# An antibody Fv against a lophotrochozoan PDZ domain-containing protein

## The starting design and how it sat

The starting design was an antibody Fv modelled against a helix and the neighbouring loops and strands of a PDZ domain-containing protein from Lophotrochozoa.

Target sequence: MLKPAKQPPKSPSPTKNKREPRHWNERVHECILSAGPEGLFPMVIKGGAENGQFCYIGEIKQDQMNYHSGKLHHDEILLEIQGQKVSGFTLRDLLEWLKHVSKNSAPVMFKTIKAGE

Starting design: VH: DVQLQESGPSLVKPSQTLSLTCSVTGDSITGEVWSWIRKFPGNRLEYMGYVFTETVTFYNPSLKSRISITRDTSKNQYYLDLNSVTTEDTATYYCANLQDAYWGQGTLVTVSA VL: DIVLTQSPATLSVTPGNSVSLSCRASQSVVKLLHWYQQKSHESPRLLIKYATQLESGIPSRFSGSGSGTDFTLSINSVETEDFGMYFCQQSFSSLQTFGGGTKLEIK

The predicted pose of the binder on its target:
């Protein structure tokens, strides 16, 4: 069944159209972190293609994150997880992918972009 | 207890499609990444791609126009289709779950007229 | 593509001696670098995962070190069953890549 597309897509439309620097990929944020001992990331992921949205980061318990480099922030749109492009994923697929790549507390690389930039 | 077994033709003619099956026993294929890797004469290994779900796949860009990797969870199998083969596709083909270090025994596929 | 360069291409050793094999990545893979052994007519066998973690069932004479771009597989007191090909492999990207291999052979 098709998901209703009632919400506007989260895109960096106005600020993205402001003649960004020549190397747009330099504005992508990279972060490497591991899941906690329970195999969970202390953050909420929202959106997904079944809701007509990109997957994005909601609430984060920053003091519980096991960062190796970089940092994730509320409202960042997920672009890649462990080399897999995740734009266009359903939330279900994203959570299943994330569960897989985080096994054994393996470091996981995230690429994100701030919403509206 | 997890075992992977490749099956399919050992000889394929140029321009045809190479089709291989990986049969997985001992665990369900759901929730895991399932890969195809090939070894050329001369011991060079090439990662071909993976399937995770019906909508989540990855293909080596050098093969993207020719490759498809799919799965059938009811048969607990996943598949490689490589179109328009040439003699340069002659290799030993492995199915694998790299995260858990499960490999099939490999199957030699020769592409020859 | 992340290129993994292994050296030496061939390493001749008398059993009982120790050896080190090098793998260098063209960009950082953090610790997402793994070592395999492959003997003639066999499937690759995982030895070391995540640069340093010994895989279950692998003899303790194998060890791995490194992070970022420079990685080493060490074999302390090589045994006759250790001869064969050794590959490094990175899983930092979905396009996973393998090194060209090091052949370990009897001197």
């Amino acid at each position: 069944m098709l998901k209703p597309a009632k919400q506007p897509p989260k895109s960096p439309s106005p600020t993205k159209n402001k003649r960004e620097p020549r190397h747009w990929n330099e504005r992508v944020h990279e972060c490497i972190l591991s899941a906690g001992p329970e195999g969970l990331f202390p953050m909420v992921i929202k959106g997904g293609a079944e809701n007509g949205q990109f997957c994005y980061i909601g609430e984060i318990k920053q003091d519980q994150m096991n960062y190796h480099s970089g940092k994730l922030h509320h409202d960042e749109i997920l672009l890649e997880i462990q080399g897999q492009k995740v734009s266009g994923f359903t939330l279900r697929d994203l959570l299943e992918w994330l569960k897989h790549v985080s096994k054994n507390s393996a470091p996981v690389m995230f690429k994100t972009i701030k919403a509206g930039e | 207890d997890v075992q992977l077994q490749e099956s399919g033709p050992s000889l394929v003619k140029p321009s045809q499609t190479l089709s291989l099956t990986c049969s997985v026993t001992g665990d369900s294929i759901t929730g895991e990444v399932w890969s195809w890797i090939r070894k050329f004469p001369g011991n060079r290994l090439e990662y071909m791609g993976y399937v995770f779900t019906e909508t989540v796949t990855f293909y080596n860009p050098s093969l993207k126009s020719r490759i498809s990797i799919t799965r059938d969870t009811s048969k607990n199998q996943y598949y490689l289709d490589l179109n328009s083969v040439t003699t340069e596709d002659t290799a030993t083909y492995y199915c694998a779950n790299l995260q858990d270090a499960y490999w099939g025994q490999g199957t030699l596929v020769t592409v020859s007229a | 593509d992340i290129v993994l360069t292994q050296s030496p291409a061939t390493l001749s050793v008398t059993p009982g001696n120790s050896v080190s094999l090098s793998c260098r990545a063209s960009q950082s893979v953090v610790k997402l670098l793994h070592w395999y052994q492959q003997k003639s007519h066999e499937s690759p066998r995982l030895l070391i995962k995540y640069a340093t973690q010994l895989e279950s069932g692998i003899p303790s004479r194998f060890s791995g070190s490194g992070s970022g771009t420079d990685f080493t597989l060490s074999i302390n007191s090589v045994e006759t069953e250790d001869f064969g090909m050794y590959f490094c492999q990175q899983s930092f990207s979905s396009l996973q890549t393998f090194g060209g291999g090091t052949k370990l052979e009897i001197k």

All structures and binding outcomes here were computed, and none was measured. Binder residues carry H: or L: for the heavy or light chain, and target residues have no prefix. Numbering runs sequentially along each chain, without an antibody scheme.

The heavy chain covered the helix. H:Val33 and H:Phe52 lay against Trp97 and His100, with H:Phe52 also reaching Glu96. H:Tyr50 touched Trp97 and hydrogen-bonded to Gln84, while H:Val56 rested on Gln84, Phe89 and Asp93. Hydrogen bonds joined H:Thr55 to Asp93, and both H:Gly31 and H:Gln99 to His100. H:Glu32 formed a salt bridge with Lys103. In the light chain, L:Phe92 met Met109 and L:Ser94 hydrogen-bonded to the Gly83 backbone.

## The light chain beside Pro107 and Gly83

Candidate 1 combined L:L32F and L:S94A, which seemed to leave predicted affinity higher than at the start. Leucine had only grazed Gln82 and Pro107, whereas phenylalanine lay against both and reached Ile32 and Met109. Alanine gave up the serine's hydrogen bond but stayed against Gly83. Elsewhere, H:Asp100 gained a salt bridge to Lys103 and H:Glu32 a hydrogen bond to His100, while H:Gln99 traded a hydrogen bond to His100 for packing.

The ring plausibly covered this largely nonpolar patch better, though neither mutation was tested alone. Both were carried into the baseline, the best design so far.

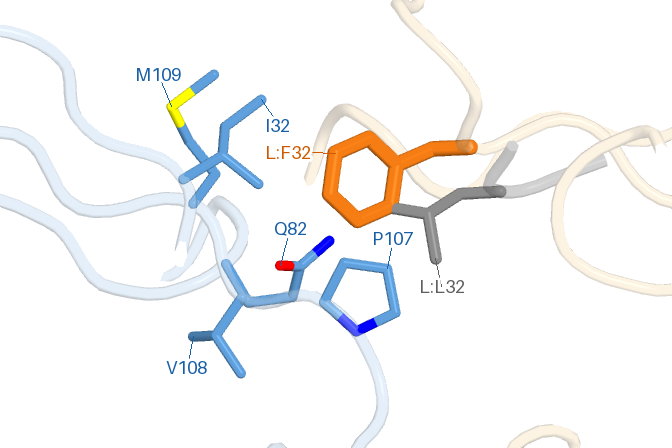
L:L32F near Ile32, Gln82, Pro107 and Met109, with the old side chain gray, the new one orange and target residues blue. Dashes in these pictures mark polar contacts in a single prediction; the discussion ignores those that don't recur across predictions.

## The heavy chain along the helix

Candidate 2 carried H:E32V, and computed affinity was maintained relative to the baseline. Valine still touched His100 but lost the glutamate's hydrogen bond to it and the salt bridge to Lys103. New hydrogen bonds, from the H:Val33 backbone to His100 and from H:Gln99 to the Val101 backbone, may have compensated. The mutation was not kept.

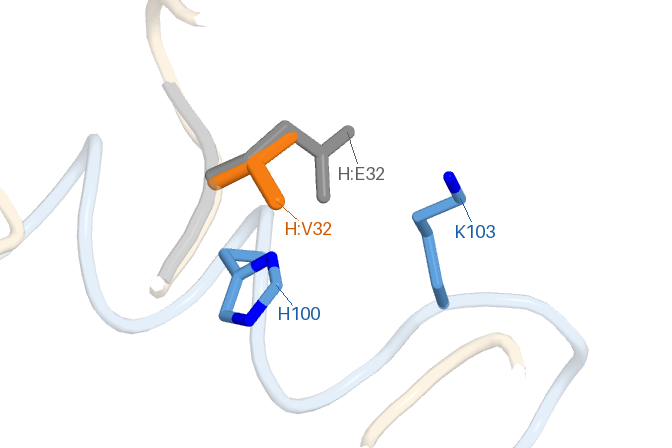
H:E32V beside His100 and Lys103.

Candidate 3 paired H:V33A with H:F52N, and its predicted binding was far worse than the baseline's. The original residues had both covered Trp97 and His100, and the variant could not be placed reliably. Shrinking both probably removed too much nonpolar surface from the helix. Neither was retained.

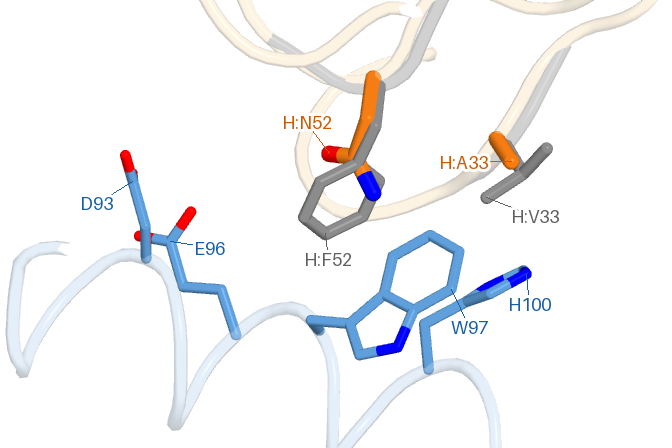
H:F52N and H:V33A laid onto the baseline pose, near Asp93, Glu96, Trp97 and His100.

Once H:V56W and L:F92M were introduced in candidate 4, the modelled interaction persisted at about the same strength. Tryptophan kept the valine's contacts with Phe89 and Asp93, reached Trp97 and hydrogen-bonded to Gln84. Methionine took over the contact with Met109. A few contacts appeared elsewhere, but H:Thr55 lost its bond to Asp93. The added bulk brought no evident benefit, and the baseline stood.

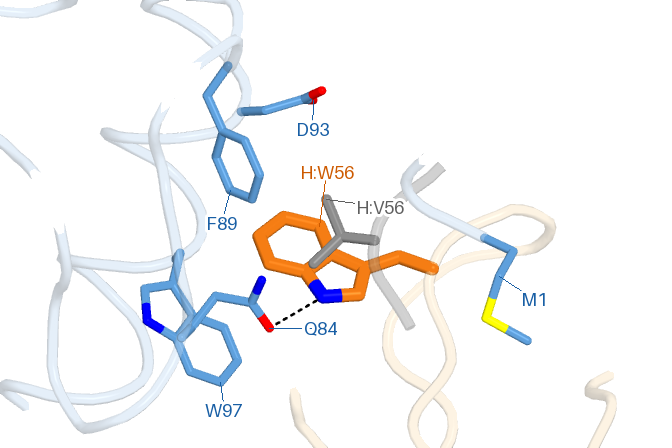
H:V56W among Gln84, Phe89, Asp93 and Trp97.

## Both chains around the Gln82 loop and the helix

Candidate 5 carried H:D100L and L:A94T, which appeared to leave predicted affinity far lower. No dependable pose emerged. Leucine could not replace the aspartate's salt bridge to Lys103, and branched threonine may have crowded Gly83, where alanine had fitted. Either could have been responsible, and both were dropped.

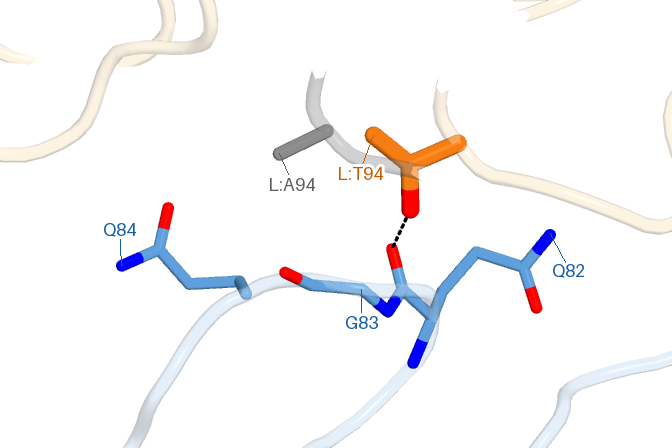
L:A94T beside Gln82, Gly83 and Gln84.

Following H:Y50S and L:F32I in candidate 6, computed affinity fell sharply from the baseline. The model gave no trustworthy arrangement of the complex. Serine was probably too short to reach Gln84 and Trp97 as tyrosine had, and isoleucine lacked the flat ring that had spanned Ile32, Pro107 and Met109. The two effects could not be separated, and both rings stayed.

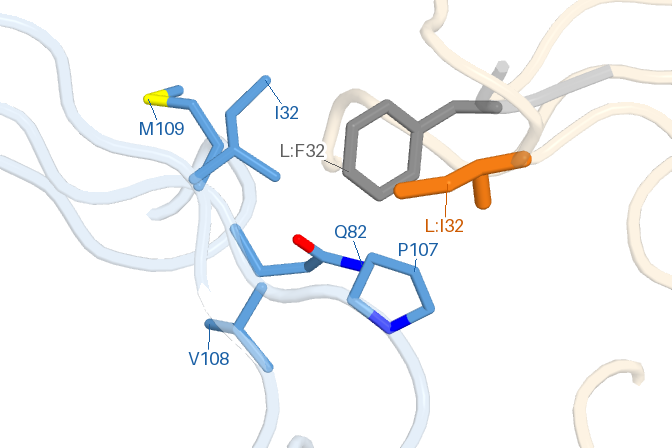
L:F32I near Ile32, Gln82, Pro107 and Met109.

Candidate 7 combined H:E32S and H:Y50V, and binding was predicted to be far worse than the baseline's. Again the new contacts could not be read with confidence. Since H:Glu32 had been replaced without cost in candidate 2, suspicion fell mainly on losing the tyrosine's hold on Gln84 and Trp97, although the serine was never tested alone. The pair was discarded.

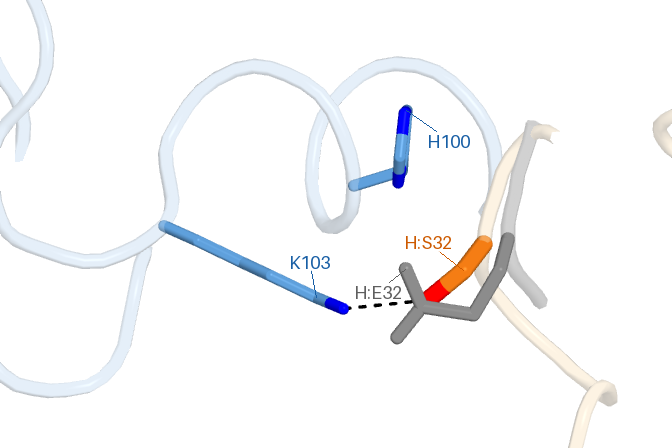
H:E32S beside His100 and Lys103.

With H:V56N and L:S91D in candidate 8, the modelled interaction weakened. Asparagine hydrogen-bonded to Gln84 but left Phe89 and Asp93, and aspartate only brushed Gln82, where serine had made a backbone hydrogen bond. The pose shifted, and H:Thr55 lost its bond to Asp93 and H:Gln99 its packing against His100. A new polar contact apparently did not repay these losses, so the baseline was unchanged.

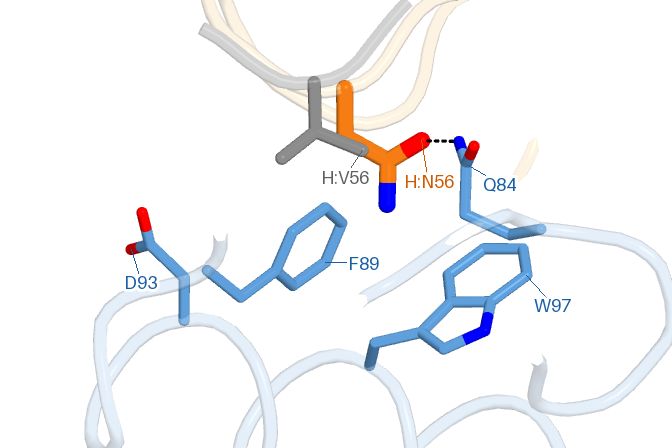
H:V56N among Gln84, Phe89, Asp93 and Trp97.

## The loops at Ala106 and Gln82

Candidate 9 carried H:T53N and L:Y50K, which seemed to leave computed affinity far lower. Asparagine gained a hydrogen bond to Asp93, which threonine had scarcely reached. Lysine, however, only skimmed Ala106, whereas tyrosine had lain across Ala106 and Pro107. The H:Asp100 salt bridge and the H:Glu32 bond to His100 also disappeared. Aromatic rings stack well on proline, making the lost tyrosine the likelier cause. Neither mutation was kept.

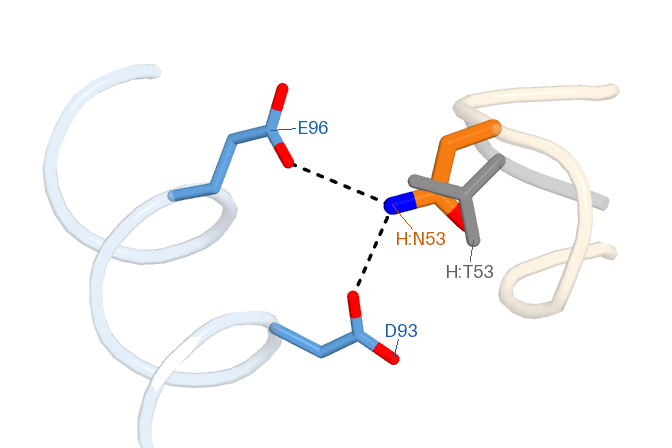
H:T53N beside Asp93 and Glu96.

Following L:S91R in candidate 10, predicted affinity held at the baseline level. Arginine made the same backbone hydrogen bond to Gln82 as serine, which may explain why so different a side chain was tolerated. Serine was retained.

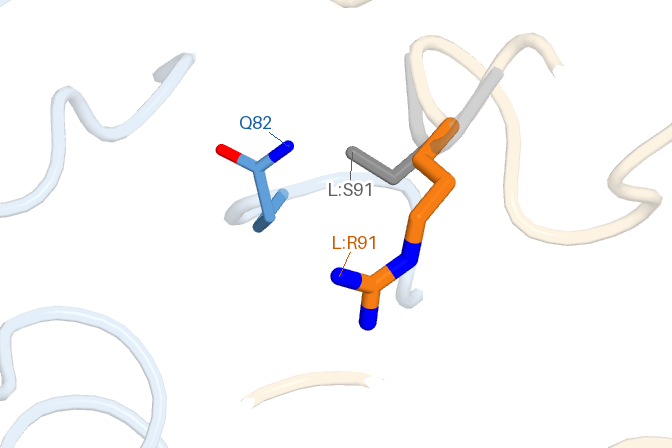
L:S91R beside Gln82.

Candidate 11 carried L:Y50R alone, and its expected binding was far worse than the baseline's. Arginine stayed against Pro107 but lost Ala106. Across the interface, H:Glu32 lost contact with His100, and H:Asp100 its salt bridge to Lys103. Together with candidate 9, this suggested that a flexible, positive side chain was a poor substitute for the ring, which may have helped seat both chains. Tyrosine stayed.

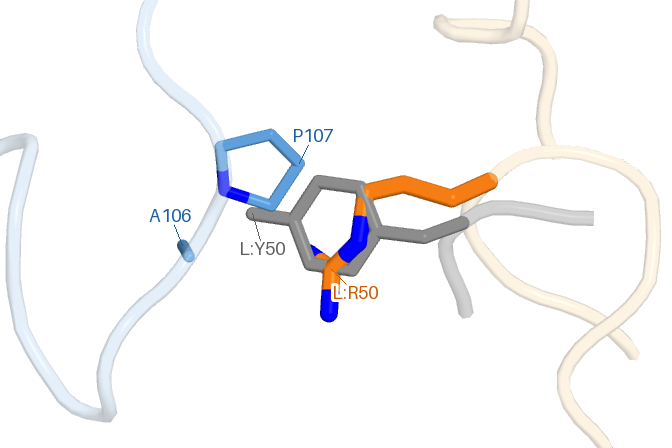
L:Y50R beside Ala106 and Pro107.

## Around His100 and the third light-chain loop

Once H:V33T was introduced in candidate 12, the modelled interaction strengthened. Valine had touched Trp97 and His100. Threonine left Trp97 but stayed against His100 and hydrogen-bonded to it, while H:Glu32 lost its own bond to that residue. A hydroxyl on a similarly sized side chain apparently suited the polar histidine. This became the baseline.

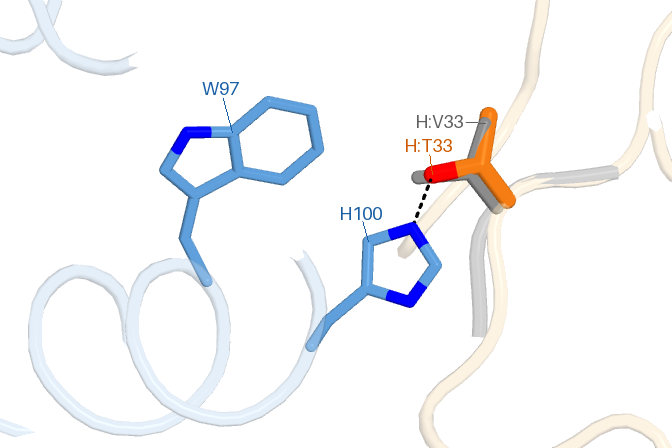
H:V33T beside Trp97 and His100.

Candidate 13 combined H:T33A, L:F92L and L:Q96R, which appeared to leave predicted affinity far higher. Alanine still lay against His100, now bonding to it through the backbone, and leucine preserved the contact with Met109. Arginine lightly touched Gln82, where glutamine had made no consistent contact. H:Gln99 gained a hydrogen bond to the Val101 backbone, and H:Gly31 lost its bond to His100.

These modest changes did not explain so large a gain, and no single mutation could be credited. All three entered the baseline. The tolerance of H:Ala33 also pointed to H:F52N as the likelier problem in candidate 3, although the backgrounds differed.

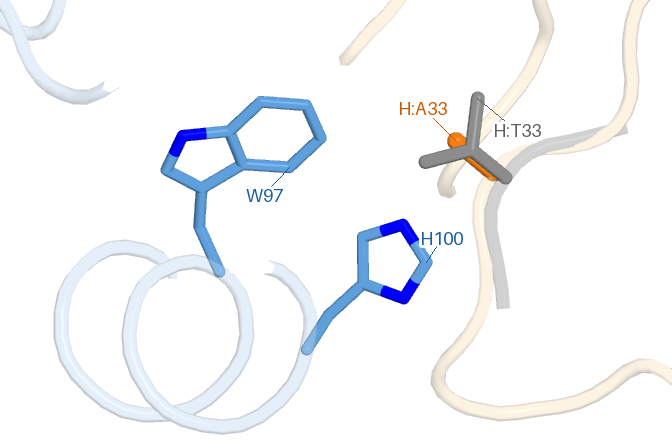
H:T33A beside Trp97 and His100.

## The tyrosines facing Trp97 and Pro107

Following H:Y50W and L:S93V in candidate 14, computed affinity decreased from the new baseline. Tryptophan touched Gln84 and Trp97 but lacked the tyrosine's hydrogen bond to Gln84, and H:Val56 lost contact with Asp93. L:Val93, like the serine before it, hardly met Gly83. The missing hydroxyl was a plausible cause, though it was not isolated. Both mutations were set aside.

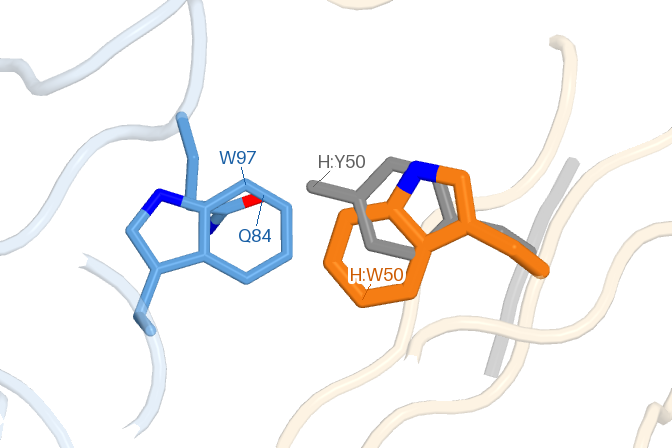
H:Y50W beside Gln84 and Trp97.

Candidate 15 carried L:Y50W, and its predicted binding was on par with the baseline's. Tryptophan covered Ala106 and Pro107 as tyrosine had, suggesting that an aromatic face mattered here more than the particular ring. The baseline kept tyrosine.

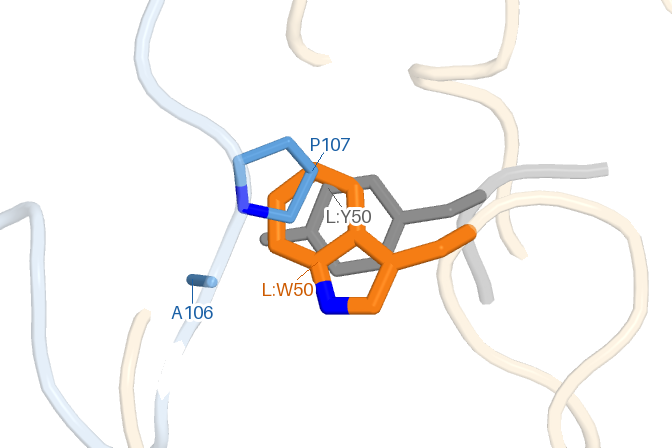
L:Y50W beside Ala106 and Pro107.

## The whole interface

Candidate 13 was the best design overall and was predicted to bind far better than the start, with a confidently modelled interface. It differed from the start by H:V33A, L:L32F, L:F92L, L:S94A and L:Q96R.

Final design: VH: DVQLQESGPSLVKPSQTLSLTCSVTGDSITGEAWSWIRKFPGNRLEYMGYVFTETVTFYNPSLKSRISITRDTSKNQYYLDLNSVTTEDTATYYCANLQDAYWGQGTLVTVSA VL: DIVLTQSPATLSVTPGNSVSLSCRASQSVVKFLHWYQQKSHESPRLLIKYATQLESGIPSRFSGSGSGTDFTLSINSVETEDFGMYFCQQSLSALRTFGGGTKLEIK

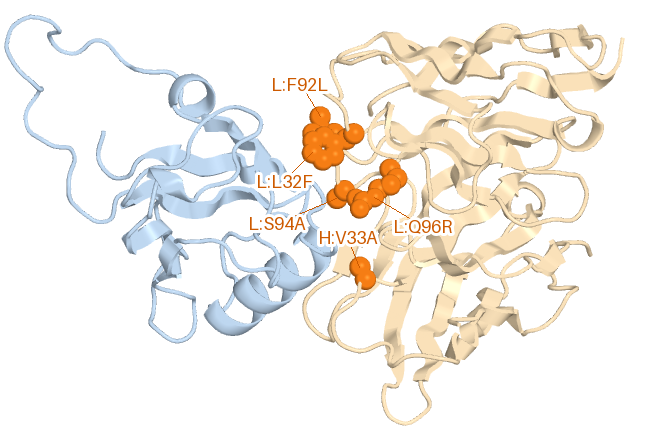
The final complex, with the target pale blue, the binder pale orange and side chains that differ from the start as orange spheres.

## What the target wanted

The predictions favored aromatic side chains on both chains. The clearest case was L:50, where tyrosine or tryptophan covered Ala106 and Pro107. Paired mutations also supported L:Phe32 on the patch formed by Ile32, Pro107 and Met109, H:Phe52 on the helix, and H:Tyr50, whose ring met Trp97 while it hydrogen-bonded to Gln84.

Around these rings, the models favored a small residue at H:33 that could hydrogen-bond to His100 through its side chain or backbone. They accepted nonpolar residues of different sizes at H:56, against Phe89, and at L:92, against Met109. The best design also held L:Ala94 against Gly83, H:Asp100 opposite Lys103 and L:Arg96 near Gln82, though their separate contributions remained unknown. H:32 tolerated valine and L:91 arginine.

The predictions argued against a positive side chain at L:50 and, less directly, against replacing H:Tyr50 or trading the other anchoring rings for smaller residues. They did not favor a new hydrogen bond that came with broad losses of packing.